# Changing a minibinder against a thiol:disulfide interchange protein

The target is a thiol:disulfide interchange protein from Gammaproteobacteria, possibly a single domain of it. The site combines strands, loops and helices, mixing hydrophobic side chains with many acidic ones.

Target sequence: MRIRLSAITLASAMLAAPVMAGDLESAQQQITSKLSKAIPGLEIKAISDSVLPGLFEVQSNNDQMLYVTQDASHFVVGDVYQVAANELVNVTEKKREALRADALNAIPEQDMIVFAPEKTKATITVFTDIDCVYCRKLHQDVPRLNELGIKVRYLAYPRAGLQSPSYSKAVSAWCAGDPQQALTDAKAGKSIPGKTCENSIKAQFELGQKVGVTGTPAIILESGELVRGYLPADSLAKGMGIL

Starting binder, 68 residues: MRRRKDVYFRNIADFLDYLERLERGEVDGAGVGRKKPRLKRDRRGRRYYYAPAYVADGDRDIHVYLLL

All structures and outcomes here are predictions from computer models of the complex, not measurements.

Initially, the binder's first helix meets target Tyr81 and Glu93, binder residues 36 to 39 follow target Asn86 to Leu88, and binder Val32 and Tyr54 reach target Val227 and Leu231, respectively. Each candidate is compared with the parent sequence, the best design so far.

## E20D

E20D is predicted to bind worse. Binder Glu20, in the first helix, lies against target Asp79 and Tyr81 and hydrogen-bonds to the tyrosine. The candidate has no reliable modelled placement. Aspartate keeps the charge but is one carbon shorter, so lost reach is a plausible cause.

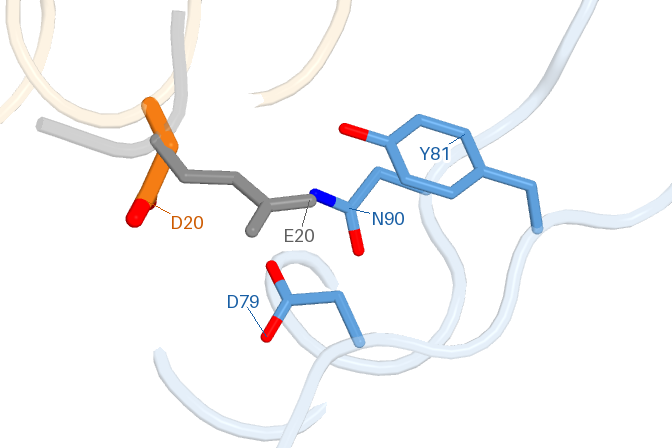
E20D near target Asp79, Tyr81 and Asn90, with the old side chain gray, the new one orange and target residues blue. Only one of the repeated predictions is pictured each time, with dashes for its possible hydrogen bonds; the text follows the consensus of the predictions, so the two can differ.

## E23A

E23A ranks about the same. On that helix, binder Glu23 rests against target Glu93, with Glu97 adding another like charge nearby. Alanine only grazes target Arg228. Relief from repulsion may offset the lost contact. The parent sequence stays.

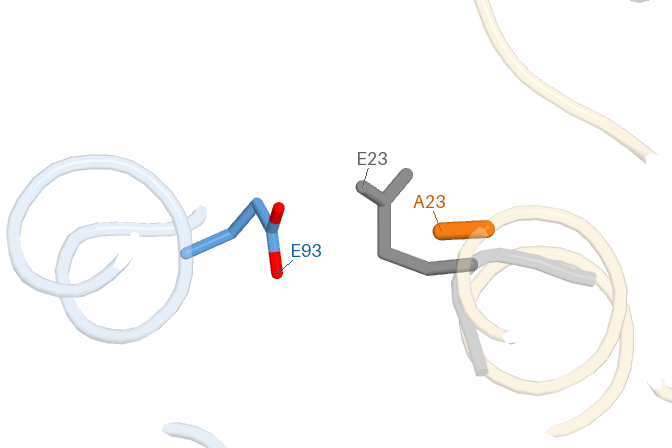
E23A beside target Glu93.

## L39F+Y49S

With L39F+Y49S, computed binding goes down. Binder strand residue Leu39 contacts target Asn86 and shares a backbone hydrogen bond with it, while binder Tyr49 covers target Glu87 and Leu88. The candidate cannot be placed with confidence. Added bulk at 39 or the missing ring at 49 could be responsible.

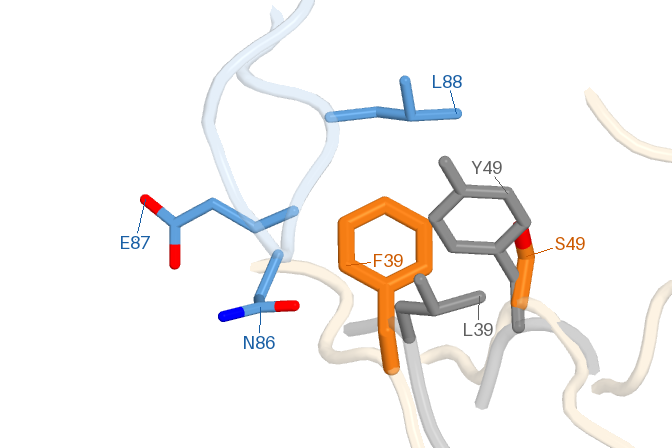
L39F+Y49S laid onto the earlier design's pose, with target Asn86, Glu87 and Leu88.

## K36P

K36P is predicted to bind more tightly. Binder loop residue Lys36 forms a salt bridge with target Glu87. Proline gives that up but touches both Glu87 and Val89. Elsewhere, binder Ala30 gains contact with target Gly229 and Leu231, and the backbone of binder Gly33 hydrogen-bonds to target Glu225. Proline may stiffen the loop in a useful shape. This becomes the parent sequence.

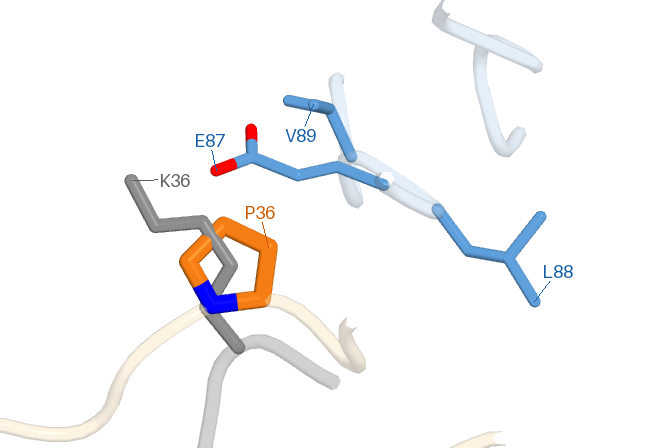
K36P with target Glu87, Leu88 and Val89.

## R24N

R24N ranks lower. The backbone of binder Arg24, in the first helix, hydrogen-bonds to target Arg228, which asparagine merely brushes. Asparagine has the same backbone atoms, so the effect is presumably indirect, perhaps through its poorer fit to helices.

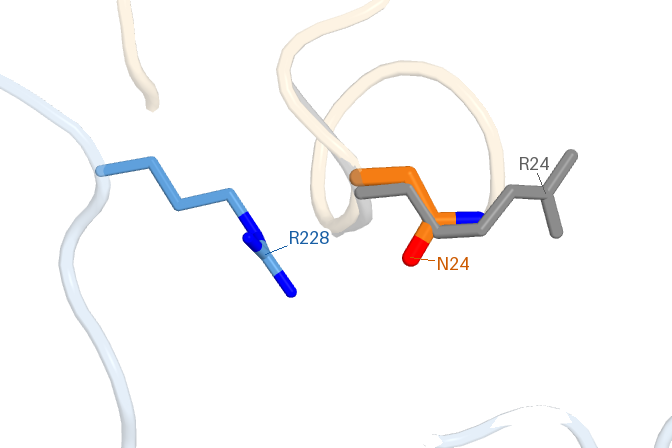
R24N near target Arg228.

## D28E+G33L

The modelled interaction gets stronger with D28E+G33L. Binder loop position 28 has no lasting target contact before or after, and strand position 33 loses its backbone bond to target Glu225 without a steady replacement. Binder Tyr54 gains contact with target Leu231, binder Glu23 trades the vicinity of target Glu93 for Glu225, and the Arg24 bond disappears. These contacts do not explain the gain or single out either change. Both are carried forward.

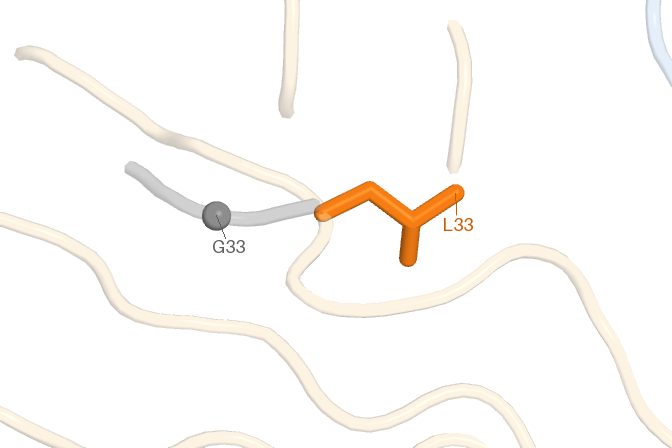
G33L with the old binder laid onto the new pose and no target residue close enough to draw.

## E23R

E23R is predicted to bind more weakly. Arginine removes a like-charge pairing with target Glu225 and rests against target Glu93, but forms no salt bridge. Meanwhile, binder Glu20 comes near Glu93, and binder Tyr54 exchanges target Leu231 for Lys238. These side effects may outweigh an apparently sensible charge reversal.

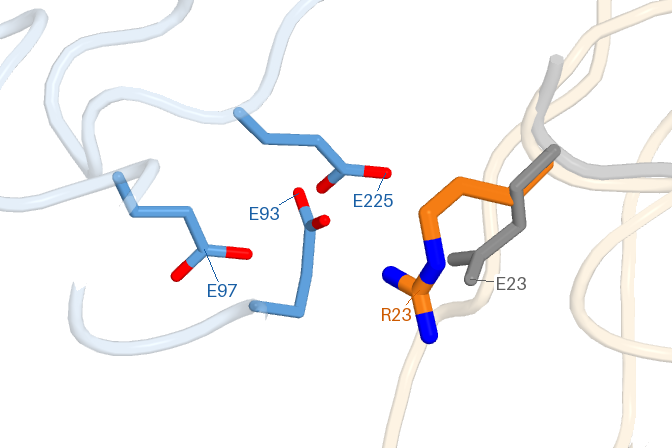
E23R among target Glu93, Glu97 and Glu225.

## R38Y+Y49V

R38Y+Y49V ranks far lower. In the parent sequence, binder strand residue Arg38 lightly touches target Asn86 and Glu87, and binder Tyr49 leans on target Leu88. No dependable placement emerges for the candidate. Both candidates that shrink Tyr49 have lost their footing, suggesting that the ring matters, although each carries another change.

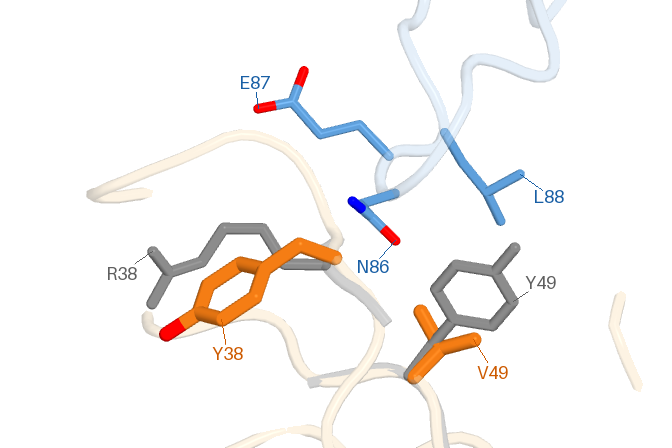
R38Y+Y49V laid onto the earlier design's pose, with target Asn86, Glu87 and Leu88.

## A56K

Computed binding drops sharply with A56K. Binder loop residue Ala56 skims target Tyr230 and Leu231, whereas lysine skims only Tyr230. The binder shifts, losing the contacts of its Ala30 with target Gly229 and its Tyr54 with target Leu231. A long, charged side chain probably fits poorly beside this largely nonpolar patch.

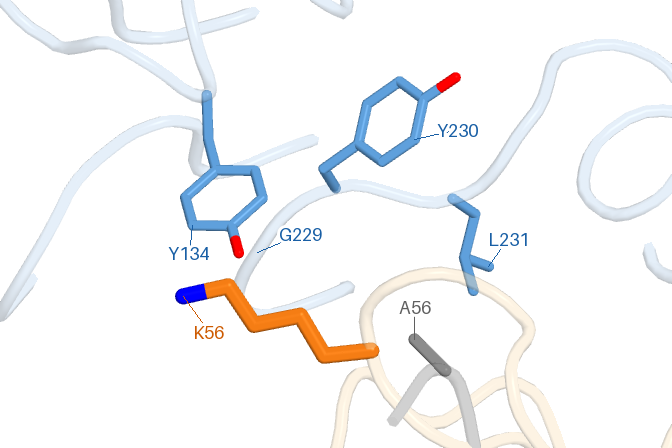
A56K with target Tyr134, Gly229, Tyr230 and Leu231.

## R34V

R34V is predicted to bind better. Binder Arg34 has no consistent target contact, and valine only grazes target Glu225. The larger gains are nearby: binder Leu33 reaches target Leu221, and binder Gly31 forms a backbone-to-backbone hydrogen bond with target Arg228. Valine favors strands and may steady this one, presenting its neighbors better. The change joins the parent sequence.

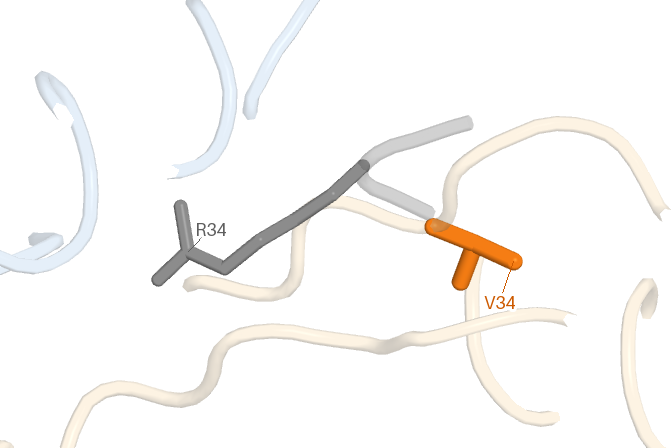
R34V with the old binder laid onto the new pose and no target residue near enough to show.

## L33N

The modelled interaction gets much weaker with L33N. Binder Leu33 now sits among target Leu221, Val227, Leu231 and Gly239. Asparagine instead lies against target Arg228 and hydrogen-bonds to its backbone. The binder moves, and its Lys35 loses a salt bridge to target Glu225 and its hold on Gly239. A polar bond seems a poor substitute for filling this hydrophobic patch.

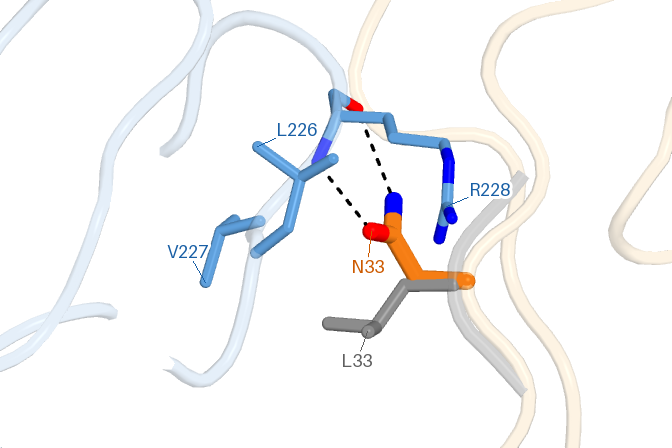
L33N with the old binder laid onto the new pose, near target Leu226, Val227 and Arg228.

## R38H

R38H is predicted to bind worse. In the current parent sequence, binder Arg38 forms a salt bridge with target Glu87, while histidine makes only glancing contact with Asn86 and Glu87. Being shorter and mostly neutral, it likely cannot replace that charge pairing.

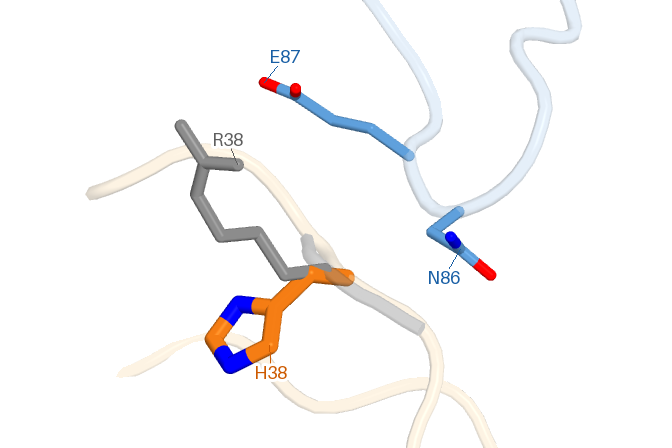
R38H beside target Asn86 and Glu87.

## Y54R

Y54R ranks much lower. Binder strand residue Tyr54 spreads over target Leu231, Lys238 and Gly239. Arginine contacts target Ser235 instead and brings positive charge near Lys238. Binder Leu33 also loses target Leu221 and Val227, and the Lys35 salt bridge breaks. Losing the broad ring and adding repulsion probably unsettles the whole patch.

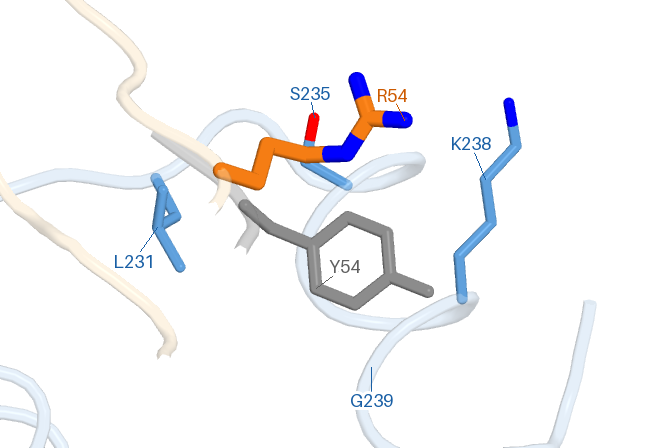
Y54R with target Leu231, Ser235, Lys238 and Gly239.

## V27I+G31A

V27I+G31A is predicted to bind far more weakly. Binder loop position 27 has no persistent target contact with either residue. At 31, alanine touches target Gly229 but loses glycine's backbone bond to Arg228. Glycine permits backbone angles that alanine disfavors, making G31A the likelier cause, though it is not tested alone.

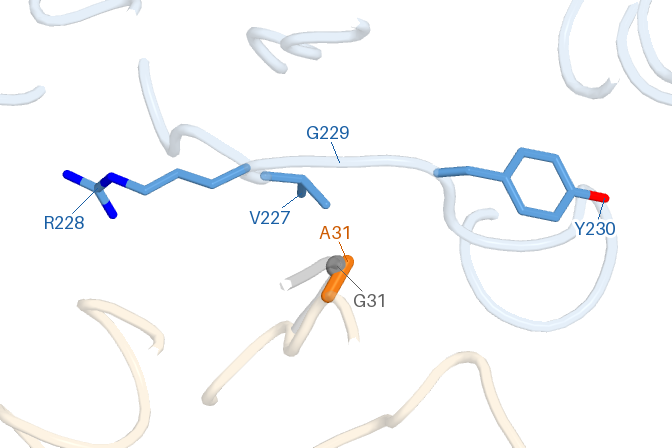
G31A near target Val227, Arg228, Gly229 and Tyr230.

## E23R+V27I+P36K

With E23R+V27I+P36K, computed binding goes up. Binder Arg23 rests against target Glu93 in place of a like charge, Ile27 still makes no steady contact, and Lys36 restores the salt bridge to target Glu87. Binder Glu20 gains a hydrogen bond to target Asn90, and binder Gly31 switches its backbone partner from target Arg228 to Tyr230.

Earlier, E23R alone ranked lower and proline outranked lysine at 36, so these effects apparently depend on the surrounding sequence. No single change can take the credit, and all three are kept.

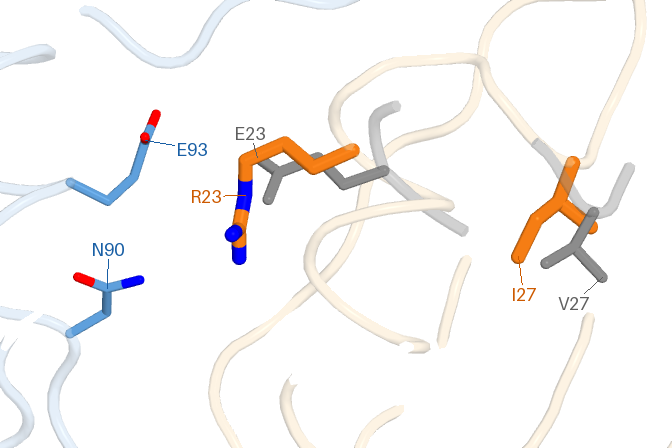
E23R and V27I with target Asn90 and Glu93.

## R24Y+Y54P

R24Y+Y54P is predicted to bind much worse. Binder Tyr24 makes fuller contact with target Arg228 than arginine did. At 54, however, proline abandons target Lys238 and Gly239 and only brushes Leu231 and Ser235, while binder Val55 loses its backbone bond to Ser235. Proline disrupts strands, and Y54R also points to the ring's value, but R24Y may contribute.

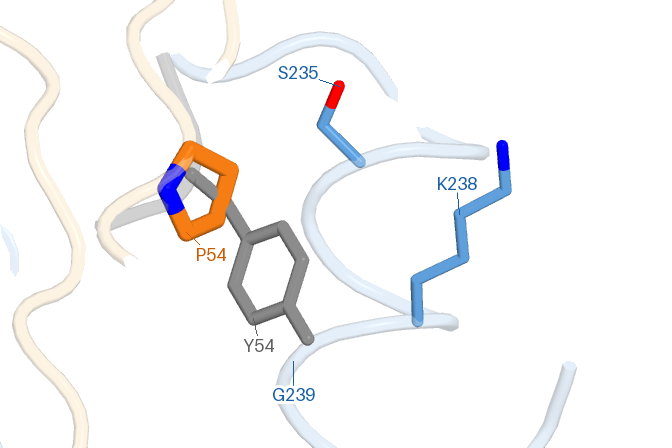
Y54P with target Ser235, Lys238 and Gly239.

## V32I+K35Y

V32I+K35Y ranks far lower. Binder loop position 32 touches target Val227 only lightly with either residue, with isoleucine also grazing Arg228. Strand residue Lys35 pairs with target Glu225 and hydrogen-bonds to the backbone of target Gly239; tyrosine keeps only a nonbonded contact with Gly239. Binder Leu33 again loses target Leu221 and Val227. The missing lysine is the likelier explanation, although the changes are not separated.

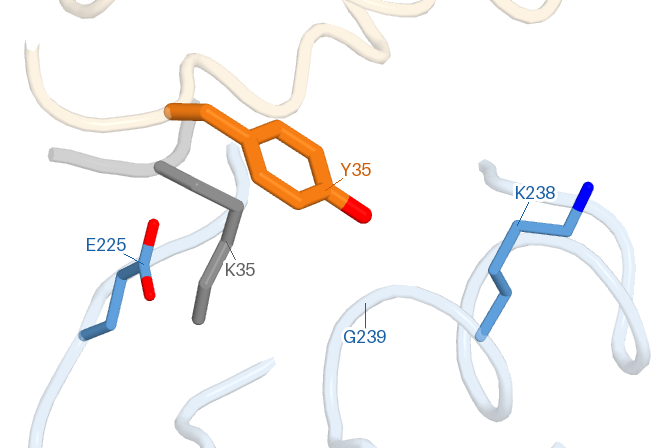
K35Y with target Glu225, Lys238 and Gly239.

## The resulting design

The best design is the E23R+V27I+P36K candidate, which differs from the start by E23R+V27I+D28E+G33L+R34V. It is predicted to bind far better than the starting binder, with a confidently modelled interface.

Final sequence: MRRRKDVYFRNIADFLDYLERLRRGEIEGAGVLVKKPRLKRDRRGRRYYYAPAYVADGDRDIHVYLLL

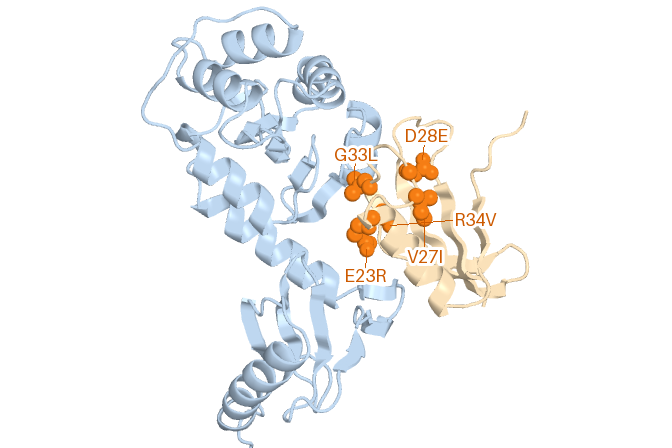
The final complex, with the target pale blue, the binder pale orange and side chains that differ from the start as orange spheres.

## What this target wants

Around target Leu221, Val227 and Gly239, the predictions favor a hydrophobic leucine at binder position 33, followed by strand-friendly Val34 and by Lys35, which reaches target Glu225. Beside them, they favor a tyrosine ring at 54 against target Lys238 and Gly239, a small alanine at 56, and probably glycine at 31 for backbone bonding.

Along target Asn86 to Leu88, the favored binder keeps backbone bonds from Pro37 and Leu39, the ring of Tyr49, and Arg38 near target Glu87. On the binder's helix, Leu16 and the long Glu20 meet target Tyr81. The choices at 23 and 36 depend on context.

The predictions argue against a polar residue at 33, positive charge at 54 or 56, shortening Glu20, and replacing Arg24 with asparagine or Arg38 with histidine.